Client: My target is an ABM domain-containing protein from Chloroflexota, with this sequence: MYGTIARLRVKPGSTAKLSEELAKYPRLKIAGFVTTMLFRMDADADECYLVVAFKDKETYVANARDPKQDERYRRVRALLLADPEWHDGEIVWSERAVILPASFKVSSMG

The starting binder is this nanobody: QVQLVESGGGLVQAGGSLRLSCAASGIVDRIEYMGWYRQAPGKERELVAGIEFSTDTTYYADSVKGRFTISRDNAKNTVYLQMNSLKPEDTAVYYCAASLLSHIFRLYWGQGTQVTVSS

In silico complex, binder last:
């Protein structure tokens, strides 16, 4: 997997709108898109970190070259005080916890 | 902080050839990608051809494979699009674009150059 960790300086009061723009990504069925996360930092509520993950570097780069992605970025950028600080990299390990249905009993969790 | 200037557009007969050029200026040492895009009236802008600077990996739209060739001058921040066997459906405004940083940054766009292919 491949992706970025980006530091965002968000316009005061705009974190909710930023979350709304990012929530559209899973519905777009972008080739190779895996997940995104937005952190609001404890030390500064207007500082966020965006995590984006793709299946591989090839699909990550292909999305970056799509004019539709440029349009999406411009809407996100309008909510920021400055350009994001992008940190691209290979995701060398990732794991998701199993979420058990509420009907599962504790003794059956393995 | 990147300016892109396209040239080489014009009117050409079907079956003819054109060569487009795109010269980059400004913070050009941070360019990672340049590409050619086109937009016909009433249609969305689409990728025609692109080149990654670090690997020289090239991309082509299926509709232009075998007819168009993207290249760059290693000594200059200039890319070229050689367009052969032109068809009326290739008629569009052709835009040069560049990327300076990672994938979800905006593209920097040129002003566009008109290509018209007469039947």
């Amino acid at each position: 997997m491949y992706g970025t960790i980006a530091r965002l300086r968000v316009k005061p009061g705009s974190t909710a709108k930023l979350s709304e723009e990012l929530a559209k990504y899973p519905r777009l069925k972008i080739a190779g898109f895996v997940t995104t996360m937005l952190f609001r930092m404890d030390a500064d509520a207007d500082e966020c970190y965006l995590v984006v993950a793709f299946k591989d570097k090839e699909t990550y780069v292909a999305n970056a070259r799509d004019p539709k992605q440029d349009e999406r970025y411009r809407r996100v950028r309008a909510l920021l005080l400055a350009d994001p600080e992008w940190h691209d990299g290979e995701i060398v390990w990732s794991e998701r916890a199993v979420i058990l249905p509420a009907s599962f009993k504790v003794s059956s969790m393995g | 902080q990147v300016q892109l200037v396209e040239s080489g557009g014009g009117l050409v007969q079907a079956g003819g050839s054109l060569r487009l050029s795109c010269a980059a200026s400004g913070i050009v040492d941070r360019i990672e990608y340049m590409g050619w895009y086109r937009q016909a009236p009433g249609k969305e802008r689409e990728l025609v051809a692109g080149i990654e600077f670090s690997t020289d990996t090239t991309y082509y739209a299926d509709s232009v494979k075998g007819r168009f060739t993207i290249s760059r001058d290693n000594a200059k921040n200039t890319v070229y699009l050689q367009m052969n066997s032109l068809k009326p459906e290739d008629t569009a405004v052709y835009y040069c674009a560049a990327s300076l940083l990672s994938h979800i940054f905006r593209l920097y766009w040129g002003q566009g150059t008109q290509v018209t292919v007469s039947s």

How does it sit?

Consultant: All structures here come from modelling, and the effects on binding are computed from them rather than measured. Numbering runs sequentially along each chain, not by an antibody scheme.

Target Arg65 meets the binder's Tyr33 in CDR1, forms a salt bridge with Glu52 in CDR2 and hydrogen-bonds to Ser99 in CDR3. Further along CDR3, Phe105, Arg106 and Leu107 cover target Asp70, Tyr73, Arg74 and Trp86. In the framework, Tyr37 hydrogen-bonds to the Arg65 backbone, Tyr37 and Trp109 rest on target Pro67, and Glu44 pairs with target Lys68.

Client: Ile104 in CDR3 only grazes target Ala64 and Trp86. Does I104Y leave binding intact?

Consultant: Yes, predicted binding is essentially untouched. The tyrosine lies against target Lys57, Tyr60 and Val61, and its backbone hydrogen-bonds to Asp88, but binder Leu107 trades its packing on Asp70 for Arg65. The changes may offset each other. The starting design stays.

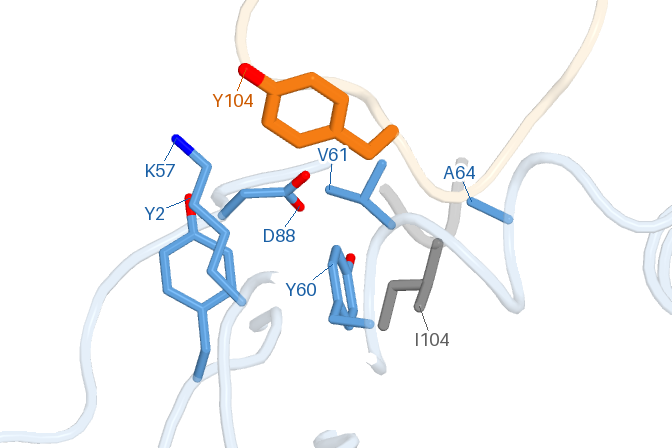
I104Y near target Tyr60, Val61 and Asp88, with the old side chain gray, the new one orange and target residues blue. The close-ups each come from a single predicted structure, whose polar contacts are dashed; the text goes by what most predictions agree on, which may be fewer bonds.

Client: Tyr33 rests on target Arg65, Ser102 brushes Trp86, and His103 has no steady partner. How would you summarise Y33W+S102R+H103Q?

Consultant: Unaltered binding, as predicted, so we keep the start. Trp33 still meets Arg65, Gln103 lies on Trp86, and the backbones of Arg102 and Gln103 bond to target Asp88. The pose shifts, however, and Leu107 lets go of target Asp70, perhaps cancelling those gains.

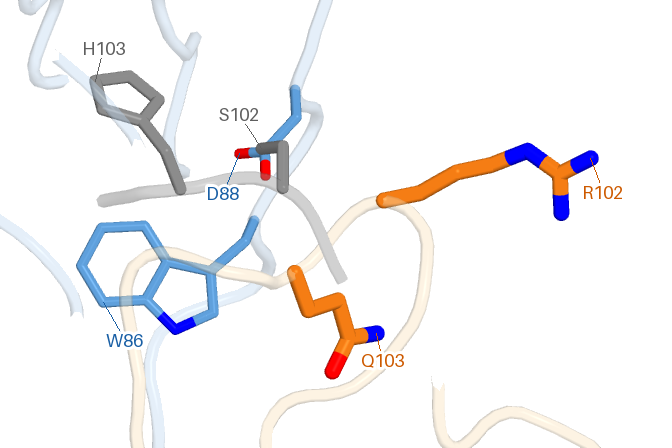
S102R and H103Q beside target Trp86 and Asp88.

Client: In CDR3, Ser99 bonds to target Arg65, Ile104 skims Ala64 and Trp86, and Phe105 presses on Tyr73 and Trp86. Is binding impaired by S99P+I104L+F105L?

Consultant: Yes, severely in the prediction, and no reliable pose emerges. Proline removes a hydroxyl and constrains the backbone, which could distort the loop, but the three mutations can't be judged separately.

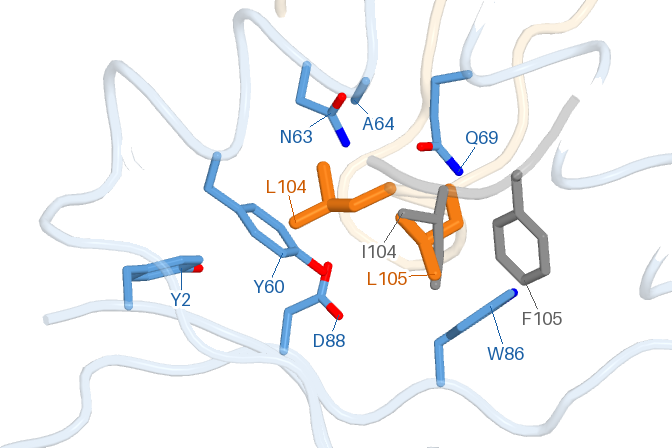
I104L and F105L with target Tyr60, Ala64 and Trp86.

Client: His103 holds no lasting contact with the target. Would swapping the starting design for H103Q alone improve our hit?

Consultant: Yes, a predicted improvement. Gln103 lies against target Asp83 and hydrogen-bonds to it. A flexible amide that can donate to a carboxylate probably puts an idle position to use. This becomes the best design so far.

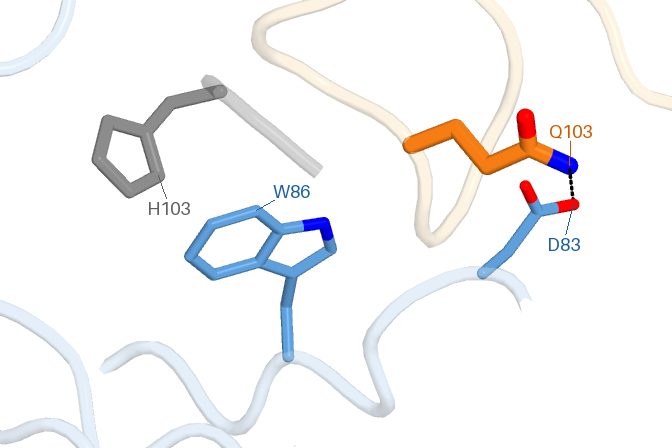
H103Q beside target Asp83 and Trp86.

Client: Tyr33 lays its ring against target Arg65. Gain, loss or no change from Y33G?

Consultant: A large predicted loss, with no dependable placement of the binder. Aromatic rings pair well with arginine's flat, charged end, and glycine presumably leaves it without that support.

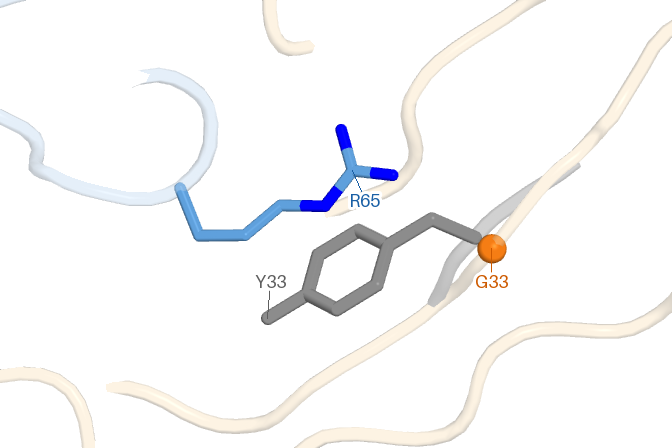
Y33G next to target Arg65.

Client: Glu52 makes the salt bridge to that same target arginine. Does E52L improve binding, or is it a liability?

Consultant: It's predicted to be a serious liability, and the complex can't be modelled with confidence. Leucine is similar in size but uncharged, so the likely cost is leaving Arg65 without its counter-charge.

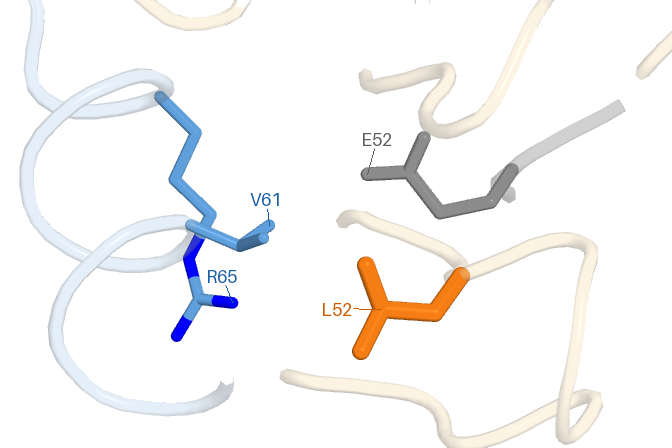
E52L near target Val61 and Arg65.

Client: Leu107 in CDR3 leans on target Asp70, and its backbone bonds to Asp70 and Arg74. Does L107Q leave binding intact?

Consultant: No, it impairs predicted binding. Gln107 lies against target Ala64 and Arg65 instead, the pose shifts, and Gln103 loses Asp83. Leucine may help hold the loop in a way the polar glutamine can't.

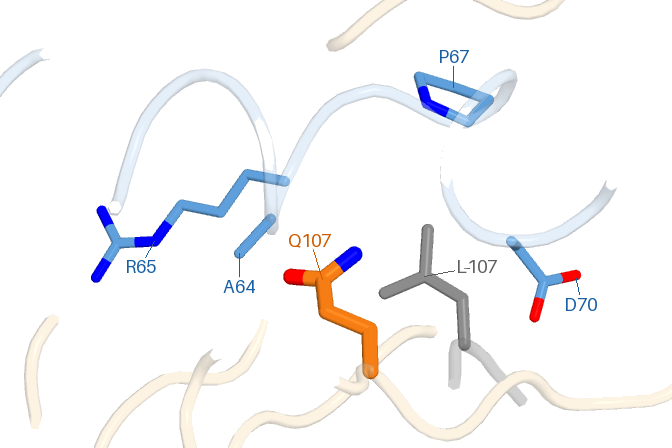
L107Q among target Ala64, Arg65, Pro67 and Asp70.

Client: In the best design so far, Phe105 nestles among target Tyr60, Ala64, Gln69, Tyr73 and Trp86. What is the consequence of F105S?

Consultant: Reduced binding, by the prediction. Serine keeps only Trp86. Binder Arg106 finds a salt bridge with target Asp83, while Gln103 loses its bond there. The rearrangement apparently doesn't make up for the ring's lost packing.

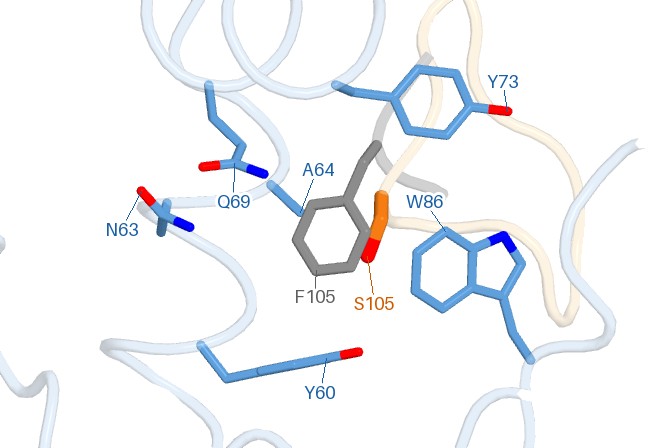
F105S with target Tyr60, Ala64, Tyr73 and Trp86.

Client: Ser102 grazes target Pro84 and Trp86, Phe105 fills that aromatic patch, and Arg106 lies on Tyr73, near the like-charged Arg74. Is binding impaired by S102R+F105A+R106Q?

Consultant: Not at all; it's predicted to be enhanced. Gln106 packs against and hydrogen-bonds to target Tyr73, Asp83 and Trp86, while Ala105 touches just Trp86. Arg102 makes a backbone-to-backbone bond with Asp88 in a target strand, and Gln103 leaves Asp83 to rest on Trp86, its backbone also bonding to Asp88.

Relieved charge repulsion and the new bonds plausibly outweigh losing the ring, though no single mutation can take the credit. All three join H103Q in the best design so far.

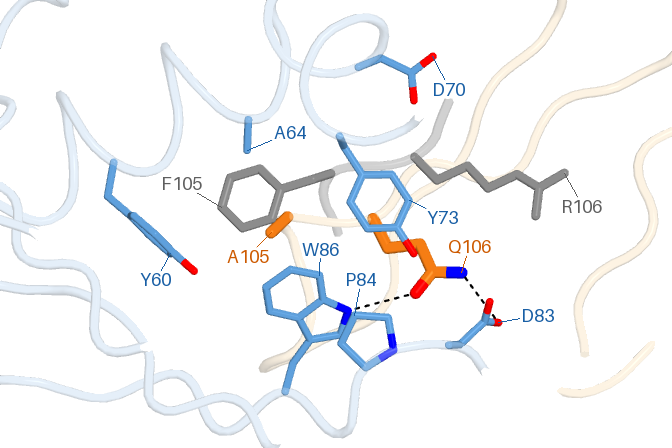
F105A and R106Q near target Tyr73, Asp83 and Trp86.

Client: Tyr59 in CDR2 makes only glancing contact with target Val61. Would switching to Y59E improve our hit?

Consultant: No, it's predicted to be a lateral change, and we don't keep it. Glu59 only brushes target Arg65, without a salt bridge; binder Glu52 packs against that arginine and Ser99 loses its bond to it. Position 59 seems too peripheral to matter much.

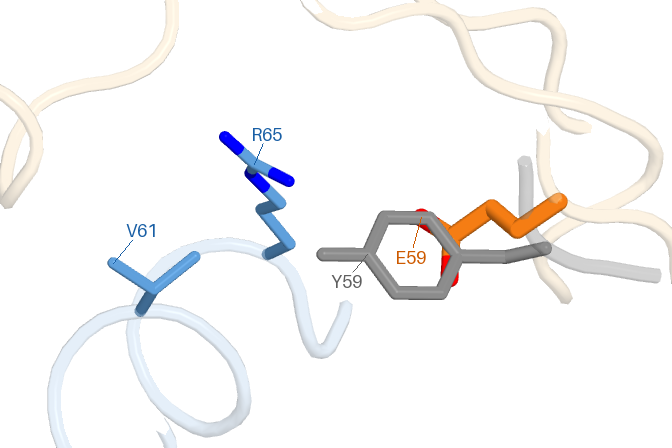
Y59E near target Val61 and Arg65.

Client: Tyr33 still rests on target Arg65. Gain, loss or no change from Y33N?

Consultant: A heavy predicted loss, with no trustworthy pose. As with glycine, the ring is gone, and a small polar amide appears to be no substitute for its broad face.

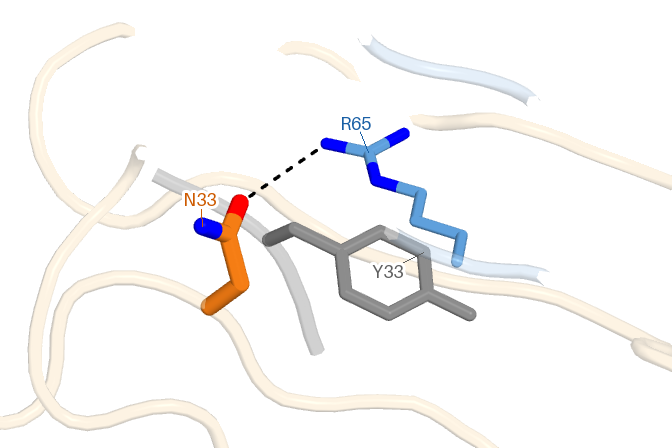
Y33N beside target Arg65.

Client: Ala105 touches only target Trp86. Does A105W improve binding, or is it a liability?

Consultant: The prediction makes it a liability. Tryptophan reaches target Val52, Phe54, Tyr60, Gln69 and Trp86 and hydrogen-bonds to Tyr60. Yet binder residues 102 to 104 all lose their backbone bonds to Asp88. In this version of the loop, the bulk probably pries it off the strand.

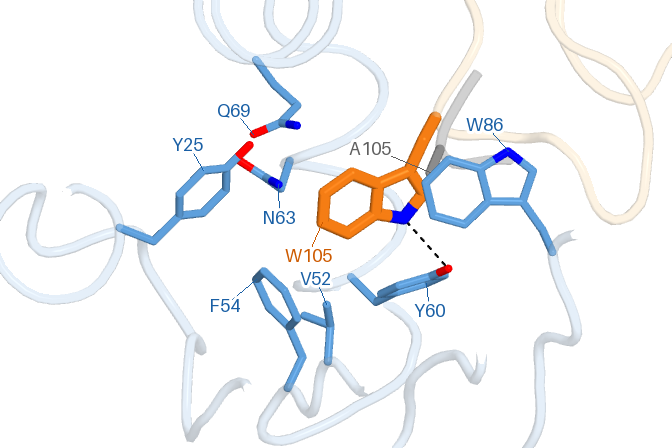
A105W among target Val52, Phe54, Tyr60 and Trp86.

Client: Leu107 now makes only light contact with target Ala64 and Asp70. Does L107G leave binding intact?

Consultant: No, predicted binding falls sharply, and the pose becomes uncertain. Those light contacts don't explain it. Together with the glutamine result, it suggests that leucine supports the shape of CDR3, which glycine would also make more flexible.

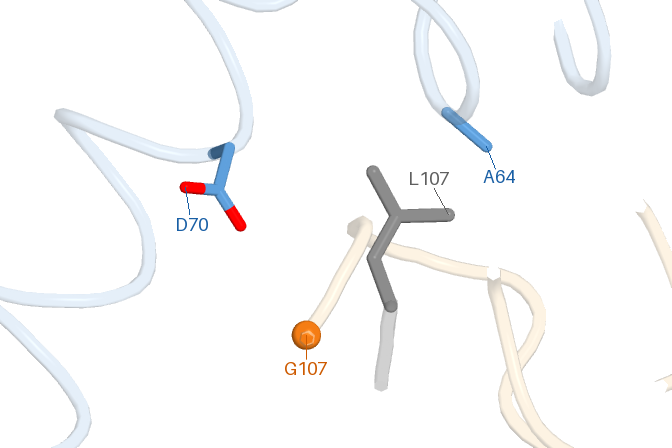
L107G near target Ala64 and Asp70.

Client: Glu32 in CDR1 sits at the fringe of target Arg65. How would you sum up E32Q?

Consultant: Reduced predicted binding. Gln32 is just as marginal, but binder Arg102 loses its bond to target Asp88 and Ile104 comes off Ala64. Glutamate's charge may attract Arg65 from a distance; the local contacts don't settle the cause.

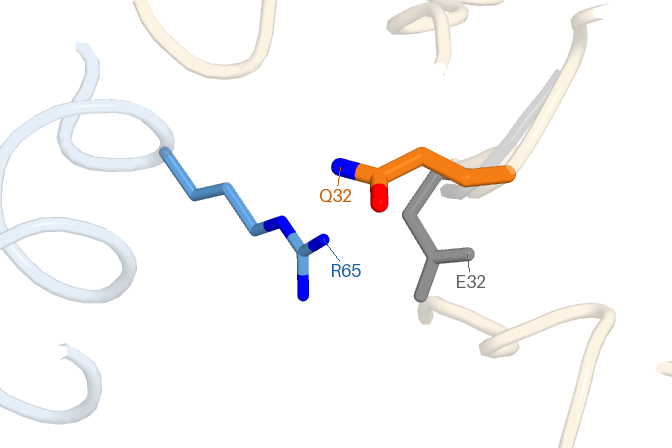
E32Q beside target Arg65.

Client: Tyr59 skims target Val61, Arg102 bonds through its backbone to Asp88, and Leu107 brushes Ala64 and Asp70. Is binding impaired by Y59F+R102I+L107Y?

Consultant: Yes, it's predicted to be badly impaired, with no credible docked arrangement. Replacing Leu107 is a suspect, given the other substitutions there, but either companion mutation could contribute.

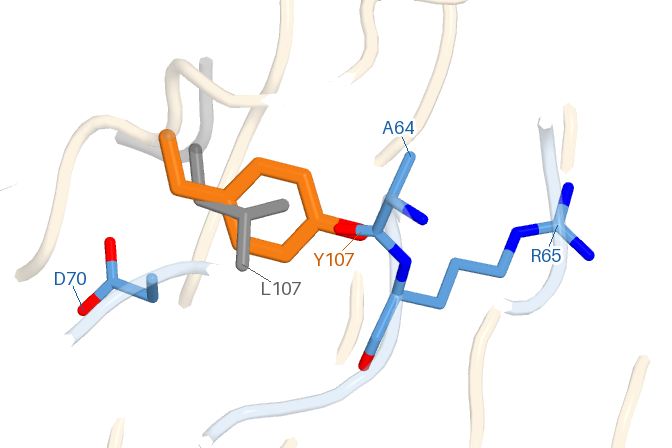
L107Y near target Ala64, Arg65 and Asp70.

Client: Take Tyr33 again, lying on target Arg65. Would swapping the best design so far for Y33W improve our hit?

Consultant: Yes, an improvement in the prediction, so it's carried forward. Trp33 keeps the contact, and its larger ring system probably covers the arginine better, even though binder Ser99 loses its hydrogen bond there. The same mutation was part of a neutral combination earlier; only here is it isolated.

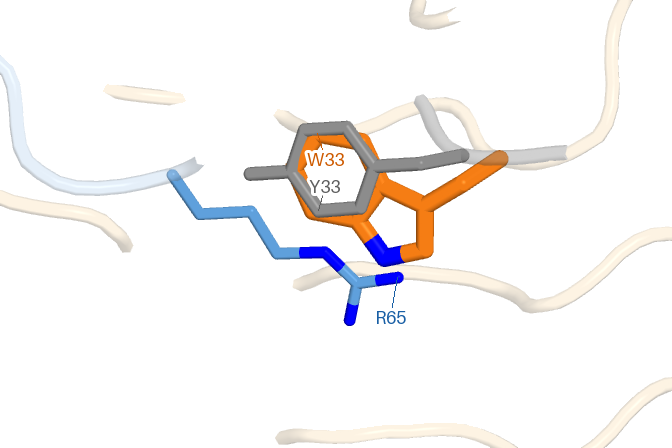
Y33W against target Arg65.

Client: Arg102, Gln103 and Ile104 all bond through their backbones to target Asp88. Gln103 also rests on Trp86, and Ile104 on Tyr60, Val61 and Ala64. Gain, loss or no change from R102S+Q103W+I104Y?

Consultant: A large predicted loss. The pose shifts, with Trp103 reaching target Val52, Phe54 and Tyr60, and Tyr104 reaching Tyr25, Leu50 and Tyr73. The Asp88 bonds disappear, and Gln106 loses Asp83 and its bond to Tyr73. The new packing seems to come at the expense of that network, though the blame can't be divided.

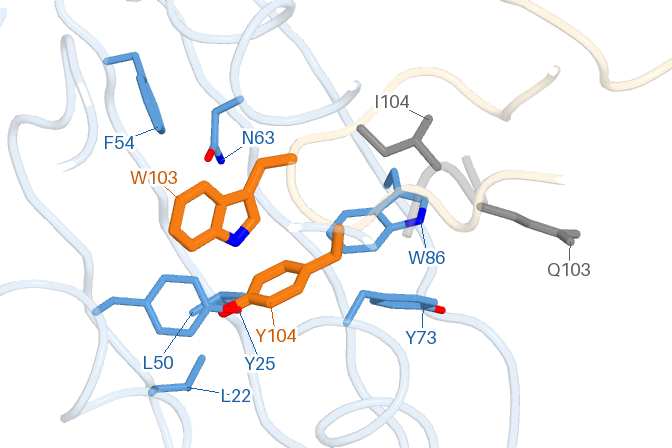
Q103W and I104Y among target Tyr25, Phe54, Tyr73 and Trp86.

Client: Which design is best overall?

Consultant: The one carrying Y33W+S102R+H103Q+F105A+R106Q. It has a confidently modelled interface and is predicted to bind far better than the start. Its sequence is: QVQLVESGGGLVQAGGSLRLSCAASGIVDRIEWMGWYRQAPGKERELVAGIEFSTDTTYYADSVKGRFTISRDNAKNTVYLQMNSLKPEDTAVYYCAASLLRQIAQLYWGQGTQVTVSS

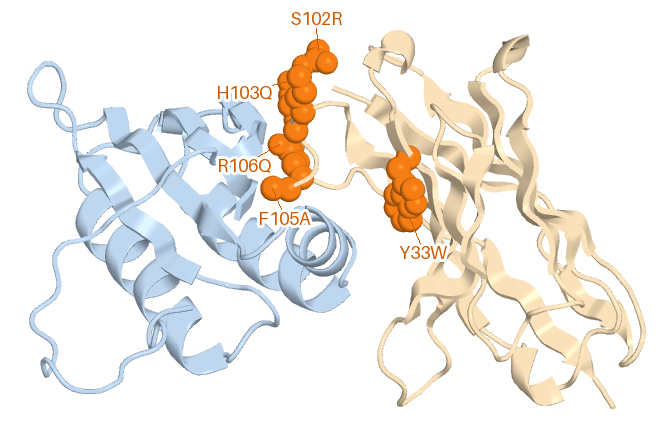
The whole final complex, with the target pale blue, the binder pale orange and side chains that differ from the start as orange spheres.

Client: What does this target want from a binder?

Consultant: Around target Arg65, the predictions favor a large aromatic at binder position 33, preferably tryptophan, and the negative charge of Glu52. They also favor keeping Glu32, while Ser99's hydrogen bond looks dispensable.

Along CDR3, they favor backbone bonds from positions 102 to 104 to target Asp88, with Gln103 on Trp86 and nonpolar Ile104 against Tyr60, Val61 and Ala64. Arg102, a small Ala105 and a neutral, hydrogen-bonding Gln106 are favored as a set, with the glutamine tying together target Tyr73, Asp83 and Trp86. The framework contacts, never varied directly, complete the interface: Tyr37 and Arg45 on target Pro67, Glu44 with Lys68, and Trp109 with Asp70.

The predictions argue against small residues at 33, a nonpolar residue at 52, and replacing Leu107, however little it touches. They also disfavor serine alone in place of Phe105, and bulky additions at 103 to 105 that gain packing but break the bonds to target Asp88.